Recognition of the RelE Toxin by an Antibody Fv

The target is the addiction module toxin RelE from Gammaproteobacteria, in a sequence that may be one domain of the protein. RelE toxins are known for cutting messenger RNA on the ribosome. The binder is an antibody Fv, a heavy variable domain (H:) paired with a light one (L:), and each chain is numbered sequentially from its first residue.

Target sequence: MQALVPIGTFEAKARKLLGADGFDNMLDHLARAPKSGRIIKGTGGLRKVRIARPGQGKSGGTRVIYYYHNEDKPILLLLIYAKADRENLTDAQRAQLKKHVDAIIDEFG

Starting binder: VH: EVKLDETGGGLVQPGRPMKLSCVASGFDWEATFFNWVRQSPEKGLEWVAQIFKILDGVETYYSDSVKGRFTISRDDSKSSVYLQMNNLRVEDMGIYYCTGKYLRYEYWGQGTSVTVSS VL: DVVMTQTPLSLPVSLGDQASISCRSSQSVVKFFGTTALRWYLQKPGQSPKVLIYKASNRASGVPDRFSGSGSGTDFTLKISRVEAEDLGVYFCSQNLNGRTTFGGGTKLEIK

Every structure and every change in binding described here was computed by a model that judges predicted interfaces; none was measured.

The site centres on a target helix running from Q93 to F108, flanked by strand residues L78 and L79 and the chain end at G109. It mixes greasy patches (L79, L97, A103, I104, I105, F108) with charges of both signs (K99, R86, D106, E107). In the starting model, the heavy chain covered most of the helix. H:D28 paired with target K99, H:D56 with R86, and H:K101 with D106 and E107, while H:F33, H:F52, H:I54 and H:L55 supplied hydrophobic contact. The light chain gripped the chain end through L:K31, L:F32 and L:F33. This design was the first incumbent, and each trial compares a variant with the incumbent of the moment.

The first trial combined H:D28M, H:I54V and L:K55R. H:D28, in the first heavy loop, formed a salt bridge with target K99; H:I54, in the second, lay against L79 and I104; L:K55 made only marginal contact with D106. For this variant, binding to the target probably deteriorated greatly, and the incumbent stayed. The model found no dependable pose, so no new contacts can be read. Methionine cannot replace aspartate's charge opposite K99, which may have contributed, but the three substitutions were not separated.

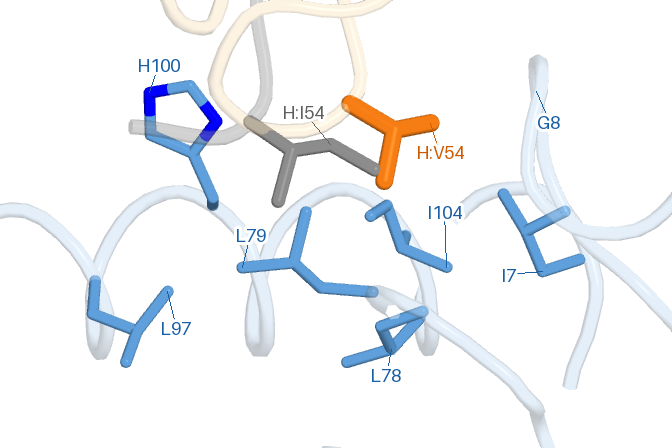
Binder substitution H:I54V, with the old side chain gray, the new one orange, and target residues including L79, L97 and I104 blue. In every panel, a dashed line is a polar contact in that particular model; some don't hold up in repeat predictions, and the text doesn't count them.

The second trial paired H:D28Q with H:L55P. H:D28 again began in its salt bridge with K99. H:L55, in the second heavy loop, packed against target L79, Q93 and L97, and its backbone hydrogen-bonded to H100. With both changes engineered in, the target was predicted to find the binder a much looser partner, and the incumbent stayed. Again no reliable pose emerged. Glutamine is polar but uncharged, so losing the attraction to K99 is one plausible factor; proline at H:55 is another.

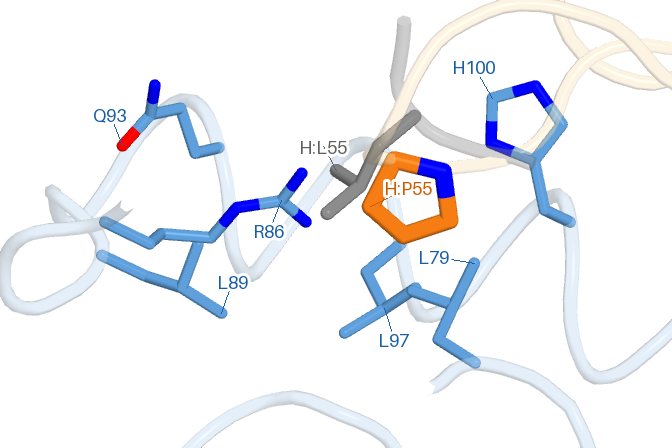
Substitution H:L55P, shown with target residues L79, Q93, L97 and H100.

The third trial joined H:F33L to H:L55T. H:F33, in the first heavy loop, touched target A103, I104, E107 and F108; H:L55 held the contacts just described. In this model, the pair appeared to leave the binder far worse at binding the target, so the incumbent stayed. H:L33 kept A103 and E107 but lost I104 and F108. H:T55 kept L79, L97 and its backbone bond to H100 but lost Q93, and H:F52 lost I7. Threonine's smaller, more polar side chain probably suited this greasy patch less well, though H:F33L may share the blame.

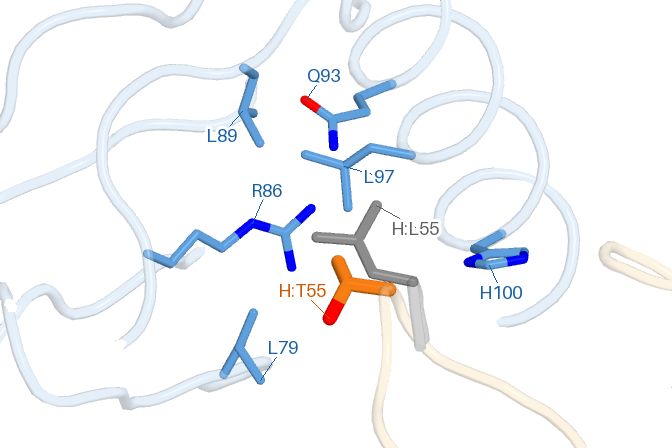
Substitution H:L55T, shown with target residues L79, Q93, L97 and H100.

The fourth trial changed two neighbours in the first light loop, L:K31R and L:F32W. The L:K31 side chain hydrogen-bonded to the backbone of target D106 and E107 and packed on G109. L:F32 rested on P74 and paired backbone to backbone with G109. For this variant, binding probably persisted about unchanged, and the incumbent was retained. L:R31 kept its bonds and added contact with E107; L:W32 kept its contacts and added a backbone bond to K73. Both exchanges preserved character, positive for positive and aromatic for aromatic, which may explain the small effect.

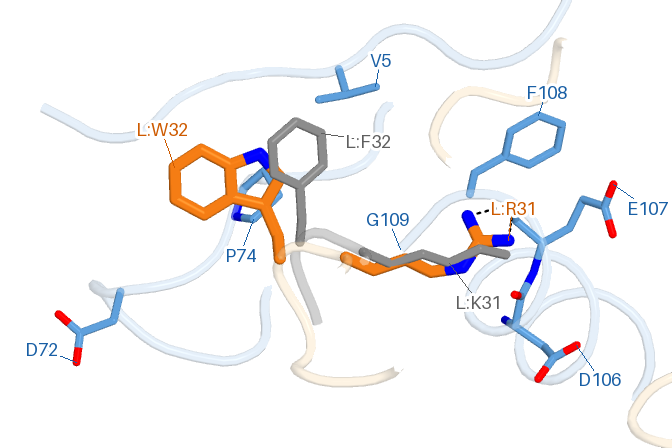
Substitutions L:K31R and L:F32W, shown with target residues P74, D106, E107 and G109.

The fifth trial made H:E30S and H:A31P in the first heavy loop. H:E30 packed on target Q96 and hydrogen-bonded through its backbone to H100; H:A31 only grazed Q96, K99, H100 and A103. If these changes are engineered in together, the model expects the target to find a tighter partner, and the variant became the incumbent. The H:S30 side chain now hydrogen-bonded to Q96 and H100, and H:P31 packed on K99 and H100. Elsewhere, L:F33 lost P74 and L:N96 lost a hydrogen bond to E107. The new contacts around H100 probably outweighed those losses, but the two substitutions cannot be ranked.

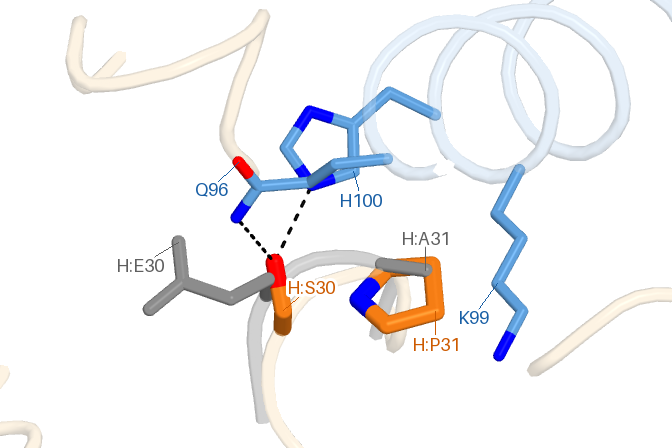
Substitutions H:E30S and H:A31P, shown with target residues Q96, K99 and H100.

The sixth trial combined H:I54L, H:Y102T and L:F32N. H:I54 packed on target L79 and I104; H:Y102, in the third heavy loop, on A103; L:F32 on V5 and P74, with its backbone pairing to G109. In this model, the trio appeared to leave the binder far worse at binding the target, and the incumbent stayed. H:L54 exchanged I104 for L78 and H100, H:T102 had no steady contact, and L:N32 lost V5. H:P31 also lost K99, and H:K101 its salt bridge with D106. Losing tyrosine's broad ring at A103 is one likely cost among several.

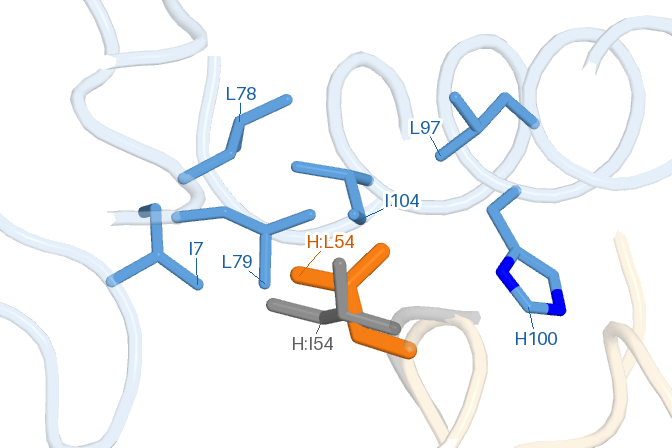
Substitution H:I54L, shown with target residues L78, L79, H100 and I104.

The seventh trial made H:L55D and H:K101P. H:L55 packed on target L79, Q93 and L97, with its backbone bonded to H100; H:K101, in the third heavy loop, formed salt bridges with D106 and E107. For this variant, binding to the target probably deteriorated greatly, and the incumbent stayed. No trustworthy pose was obtained. A charge was placed among greasy neighbours while another was removed opposite two acids; either could have been harmful.

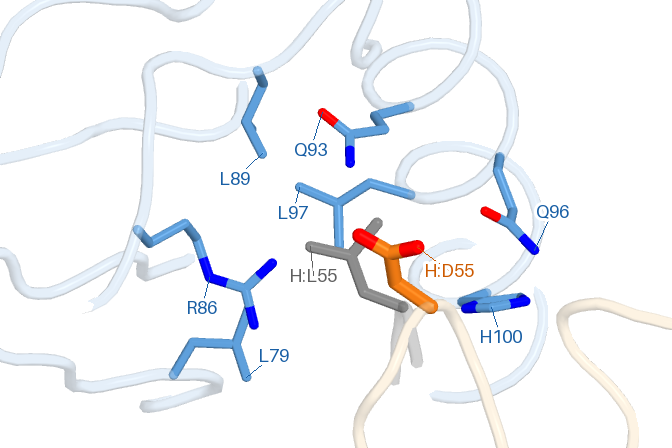
Substitution H:L55D, laid onto the earlier design's pose, with target residues L79, Q93, L97 and H100.

The eighth trial combined H:I54T, H:L55E and L:F32N. The heavy pair began with the hydrophobic contacts already described, to target L79 and I104 for H:I54 and to L79, Q93 and L97 for H:L55. L:F32 touched V5 and P74. With all three engineered in, the target was predicted to find a far looser partner, and the incumbent stayed. The model could not place the complex confidently. All three changes put polar or charged groups where hydrophobic ones had been, a likely common fault.

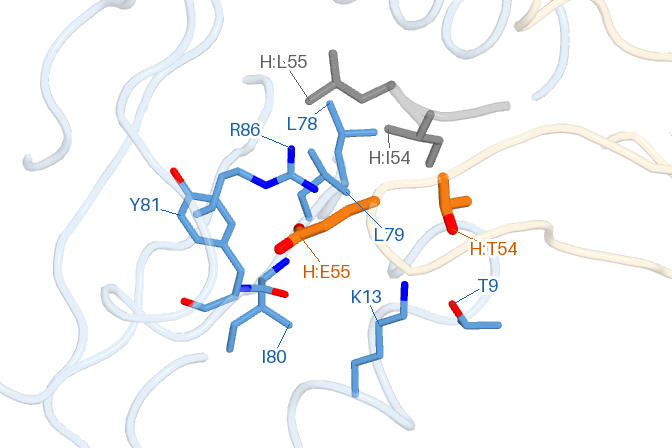
Substitutions H:I54T and H:L55E, laid onto the earlier design's pose, with target residues including L78, L79 and R86.

The ninth trial joined H:F33I, H:G57N and L:N96G. H:F33 packed on target A103, I104, E107 and F108; H:G57, in the second heavy loop, had no steady contact; L:N96, in the third light loop, barely met E107. In this model, the set appeared to leave the binder better at binding the target, and it became the incumbent. H:I33 kept only A103 and E107, H:N57 gained L79, and L:G96 remained marginal. H:L55 lost L79. The contacts do not clearly explain the gain, though H:N57's new reach may have helped.

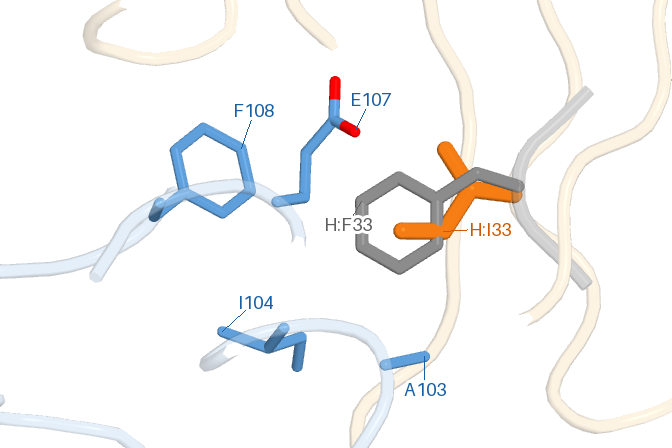
Substitution H:F33I, shown with target residues A103, I104, E107 and F108.

The tenth trial made H:I33N, H:Y102D and L:F33L. H:I33 packed on target A103 and E107, and H:Y102 on A103. L:F33, in the first light loop, filled a pocket formed by Y67, K73, L76, I105 and G109. For this variant, binding probably deteriorated greatly, and the incumbent stayed. No dependable pose resulted. H:Y102D placed a negative charge near the acidic end of the helix, where repulsion is plausible, but the other two changes may also have cost binding.

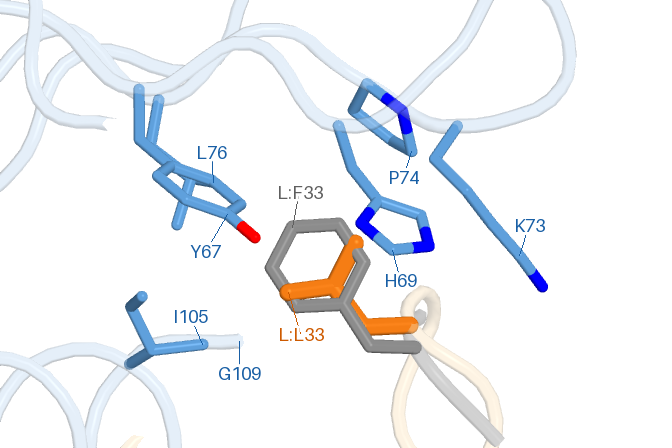
Substitution L:F33L, shown with target residues Y67, K73, L76, I105 and G109.

The eleventh trial combined H:D28R with H:I54T. H:D28 held its salt bridge with target K99; H:I54 now packed on L78, L79 and I104. If both are engineered in, the model expects the target to find a far looser partner, so the incumbent stayed. No credible pose was found. Arginine would set positive against positive at K99, a probable penalty, while threonine offers less greasy surface at H:54.

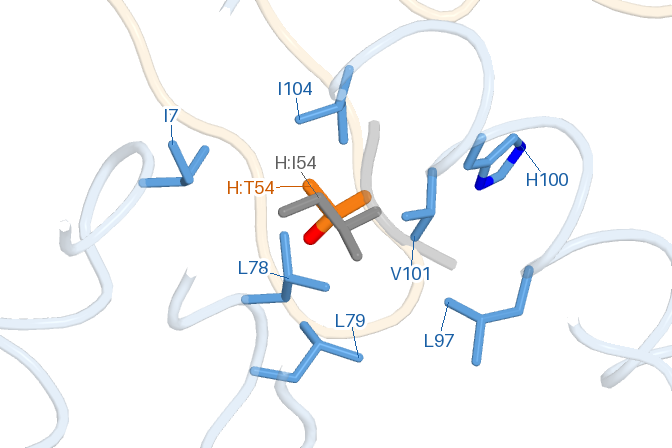
Substitution H:I54T, laid onto the earlier design's pose, with target residues L78, L79 and I104.

The twelfth trial paired H:I54S with H:L103N. H:I54 packed on target L78, L79 and I104; H:L103, in the third heavy loop, on D102 and D106. In this model, the pair appeared to leave the binder far worse at binding the target, and the incumbent stayed. The complex could not be placed reliably. Serine is small and polar, probably a poor filler for a hydrophobic pocket, but H:L103N was never tested alone.

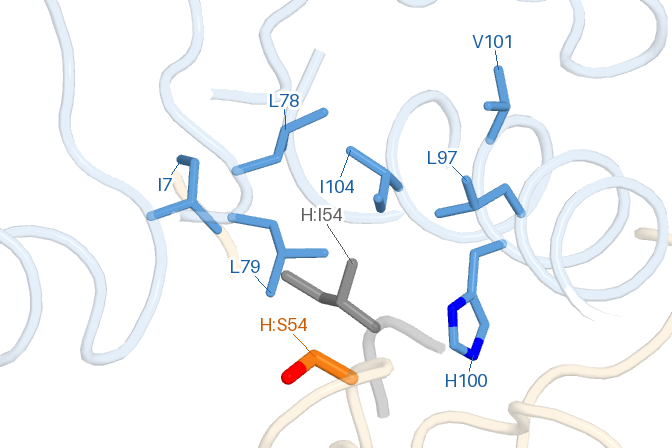
Substitution H:I54S, shown with target residues L78, L79 and I104.

The thirteenth trial made H:I54M and L:F33I. H:I54 began with target L78, L79 and I104, and L:F33 with Y67, K73, L76, I105 and G109. For this variant, binding probably deteriorated greatly, and the incumbent stayed. H:M54 kept every contact and added V101, whereas L:I33 kept only I105 and G109. The loss of an aromatic ring from the light-chain pocket is the more visible cause, though H:I54M cannot be cleared.

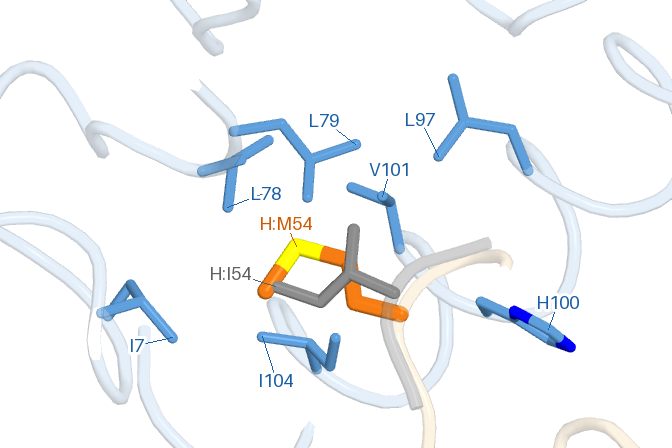
Substitution H:I54M, shown with target residues L78, L79, V101 and I104.

The fourteenth trial combined H:F52M, H:I54T and H:L103K. H:F52, in the second heavy loop, packed on target I7, I104 and F108; H:I54 on L78, L79 and I104; H:L103 on D102 and D106. With these engineered in, the target was predicted to find a far looser partner, and the incumbent stayed. No firm pose was available. H:L103K might have been expected to attract the two acids, yet any such benefit did not rescue the set; lost hydrophobic filling is a plausible reason.

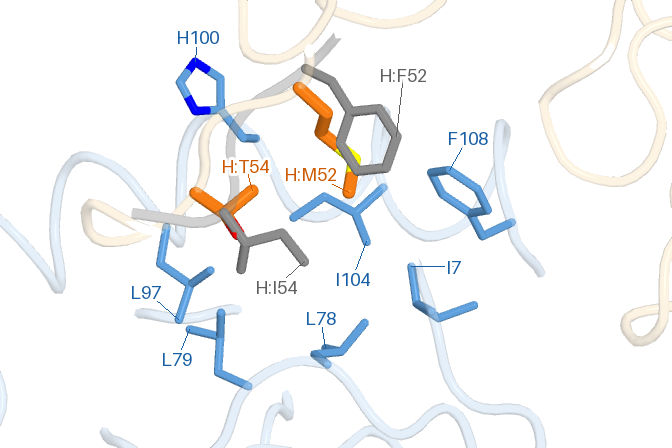
Substitutions H:F52M and H:I54T, shown with target residues I7, L79, I104 and F108.

The fifteenth trial made H:W29F and L:F32L. H:W29, in the first heavy loop, had no steady target contact. L:F32 packed on target V5 and P74, and its backbone bonded to K73 and G109. In this model, the pair appeared to leave the binder better at binding the target, and it became the incumbent. H:F29 still made no steady contact. L:L32 kept V5 and P74 and added G109, though it lost the bond to K73, and H:K53 gained H100. Leucine probably met the greasy surface well without needing a ring.

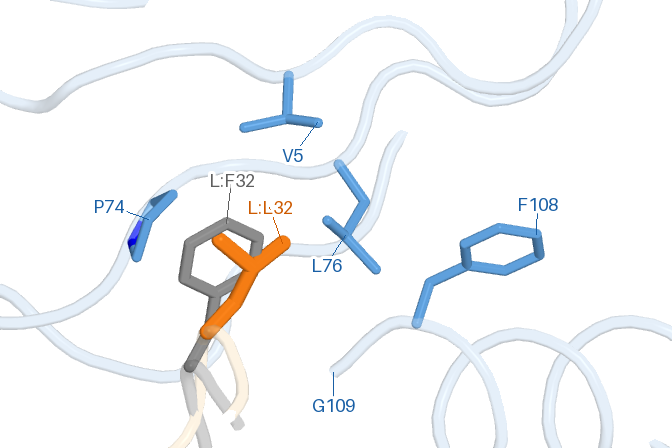
Substitution L:F32L, shown with target residues V5, P74 and G109.

The sixteenth trial made H:Q50R and H:F52I in the second heavy loop. H:Q50 hydrogen-bonded to target E107, and H:F52 packed on I7, I104 and F108. For this variant, binding to the target probably deteriorated, and the incumbent stayed. H:R50 gained a salt bridge with E107, but H:I52 kept only F108. H:Y61 lost its contacts with G8 and F108, and the backbone pairing of L:L32 moved from G109 to F108. The smaller isoleucine probably left too much surface uncovered for the added charge pair to repay.

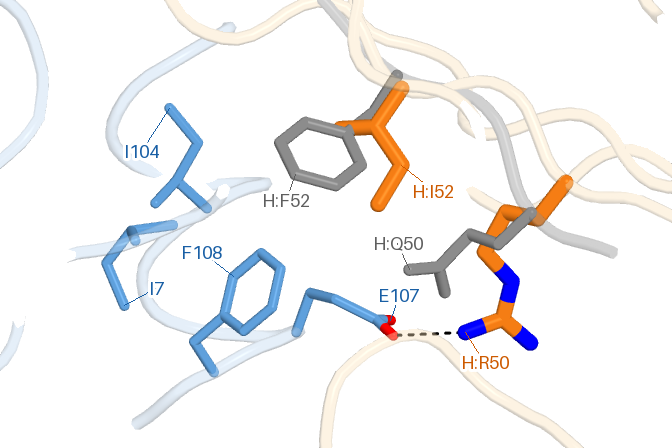
Substitutions H:Q50R and H:F52I, shown with target residues I7, I104, E107 and F108.

The seventeenth trial combined H:N57R with L:F33T. H:N57 hydrogen-bonded to target K13 and packed on L79; L:F33 packed on Y67, K73, P74, L76, I105 and G109. If both are engineered in, the model expects a looser partner for the target, and the incumbent stayed. H:R57 sat near K13 with like charge, and L:T33 lost Y67, L76 and I105. L:R39 gained a salt bridge with E107, evidently not enough to compensate. Charge repulsion and a poorly filled pocket are both likely contributors.

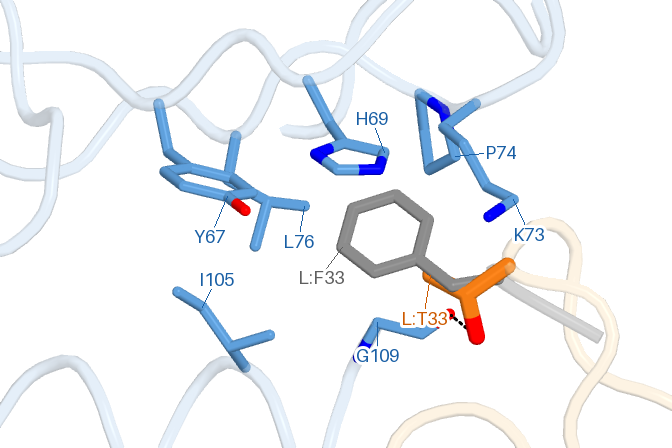
Substitution L:F33T, shown with target residues Y67, L76, I105 and G109.

The overall best was therefore the variant from the fifteenth trial, predicted to bind far better than the starting design. It carries H:W29F, H:E30S, H:A31P, H:F33I, H:G57N, L:F32L and L:N96G.

Final binder: VH: EVKLDETGGGLVQPGRPMKLSCVASGFDFSPTIFNWVRQSPEKGLEWVAQIFKILDNVETYYSDSVKGRFTISRDDSKSSVYLQMNNLRVEDMGIYYCTGKYLRYEYWGQGTSVTVSS VL: DVVMTQTPLSLPVSLGDQASISCRSSQSVVKLFGTTALRWYLQKPGQSPKVLIYKASNRASGVPDRFSGSGSGTDFTLKISRVEAEDLGVYFCSQGLNGRTTFGGGTKLEIK

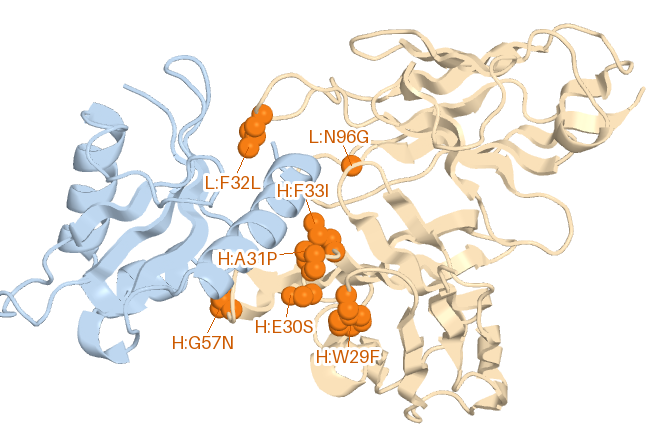
The whole final complex, with the target pale blue, the binder pale orange, and side chains that differ from the start as orange spheres.

The predictions favor a binder that covers this target's helix with hydrophobic side chains and places charges only opposite their partners. H:I54 and H:L55 appear central: every variant altering either was predicted far worse, even when H:54 stayed hydrophobic, although none was tested alone. H:F52 seems to want a large aromatic group over I7, I104 and F108. In the light-chain pocket, L:F33 likewise seems to want its ring, since leucine, isoleucine and threonine all appeared in losing combinations.

Other positions look more tolerant. H:33 accepted isoleucine within an improved set, while leucine and asparagine appeared in poorer ones. L:32 accepted tryptophan or leucine, but asparagine accompanied large losses. Small residues at H:30 and H:31 suited the surface around Q96, K99 and H100, and asparagine at H:57 could reach K13 and L79.

For charge, the models favor a negative group at H:28 facing K99 and a positive one at H:101 facing E107, with H:D56 kept opposite R86. H:Y102 and H:L103 are best left alone, with the doubt that their replacements always came in company. What to avoid is polar or charged side chains in the greasy patches, positive charge beside K13 or K99, and trading hydrophobic cover for a single new salt bridge.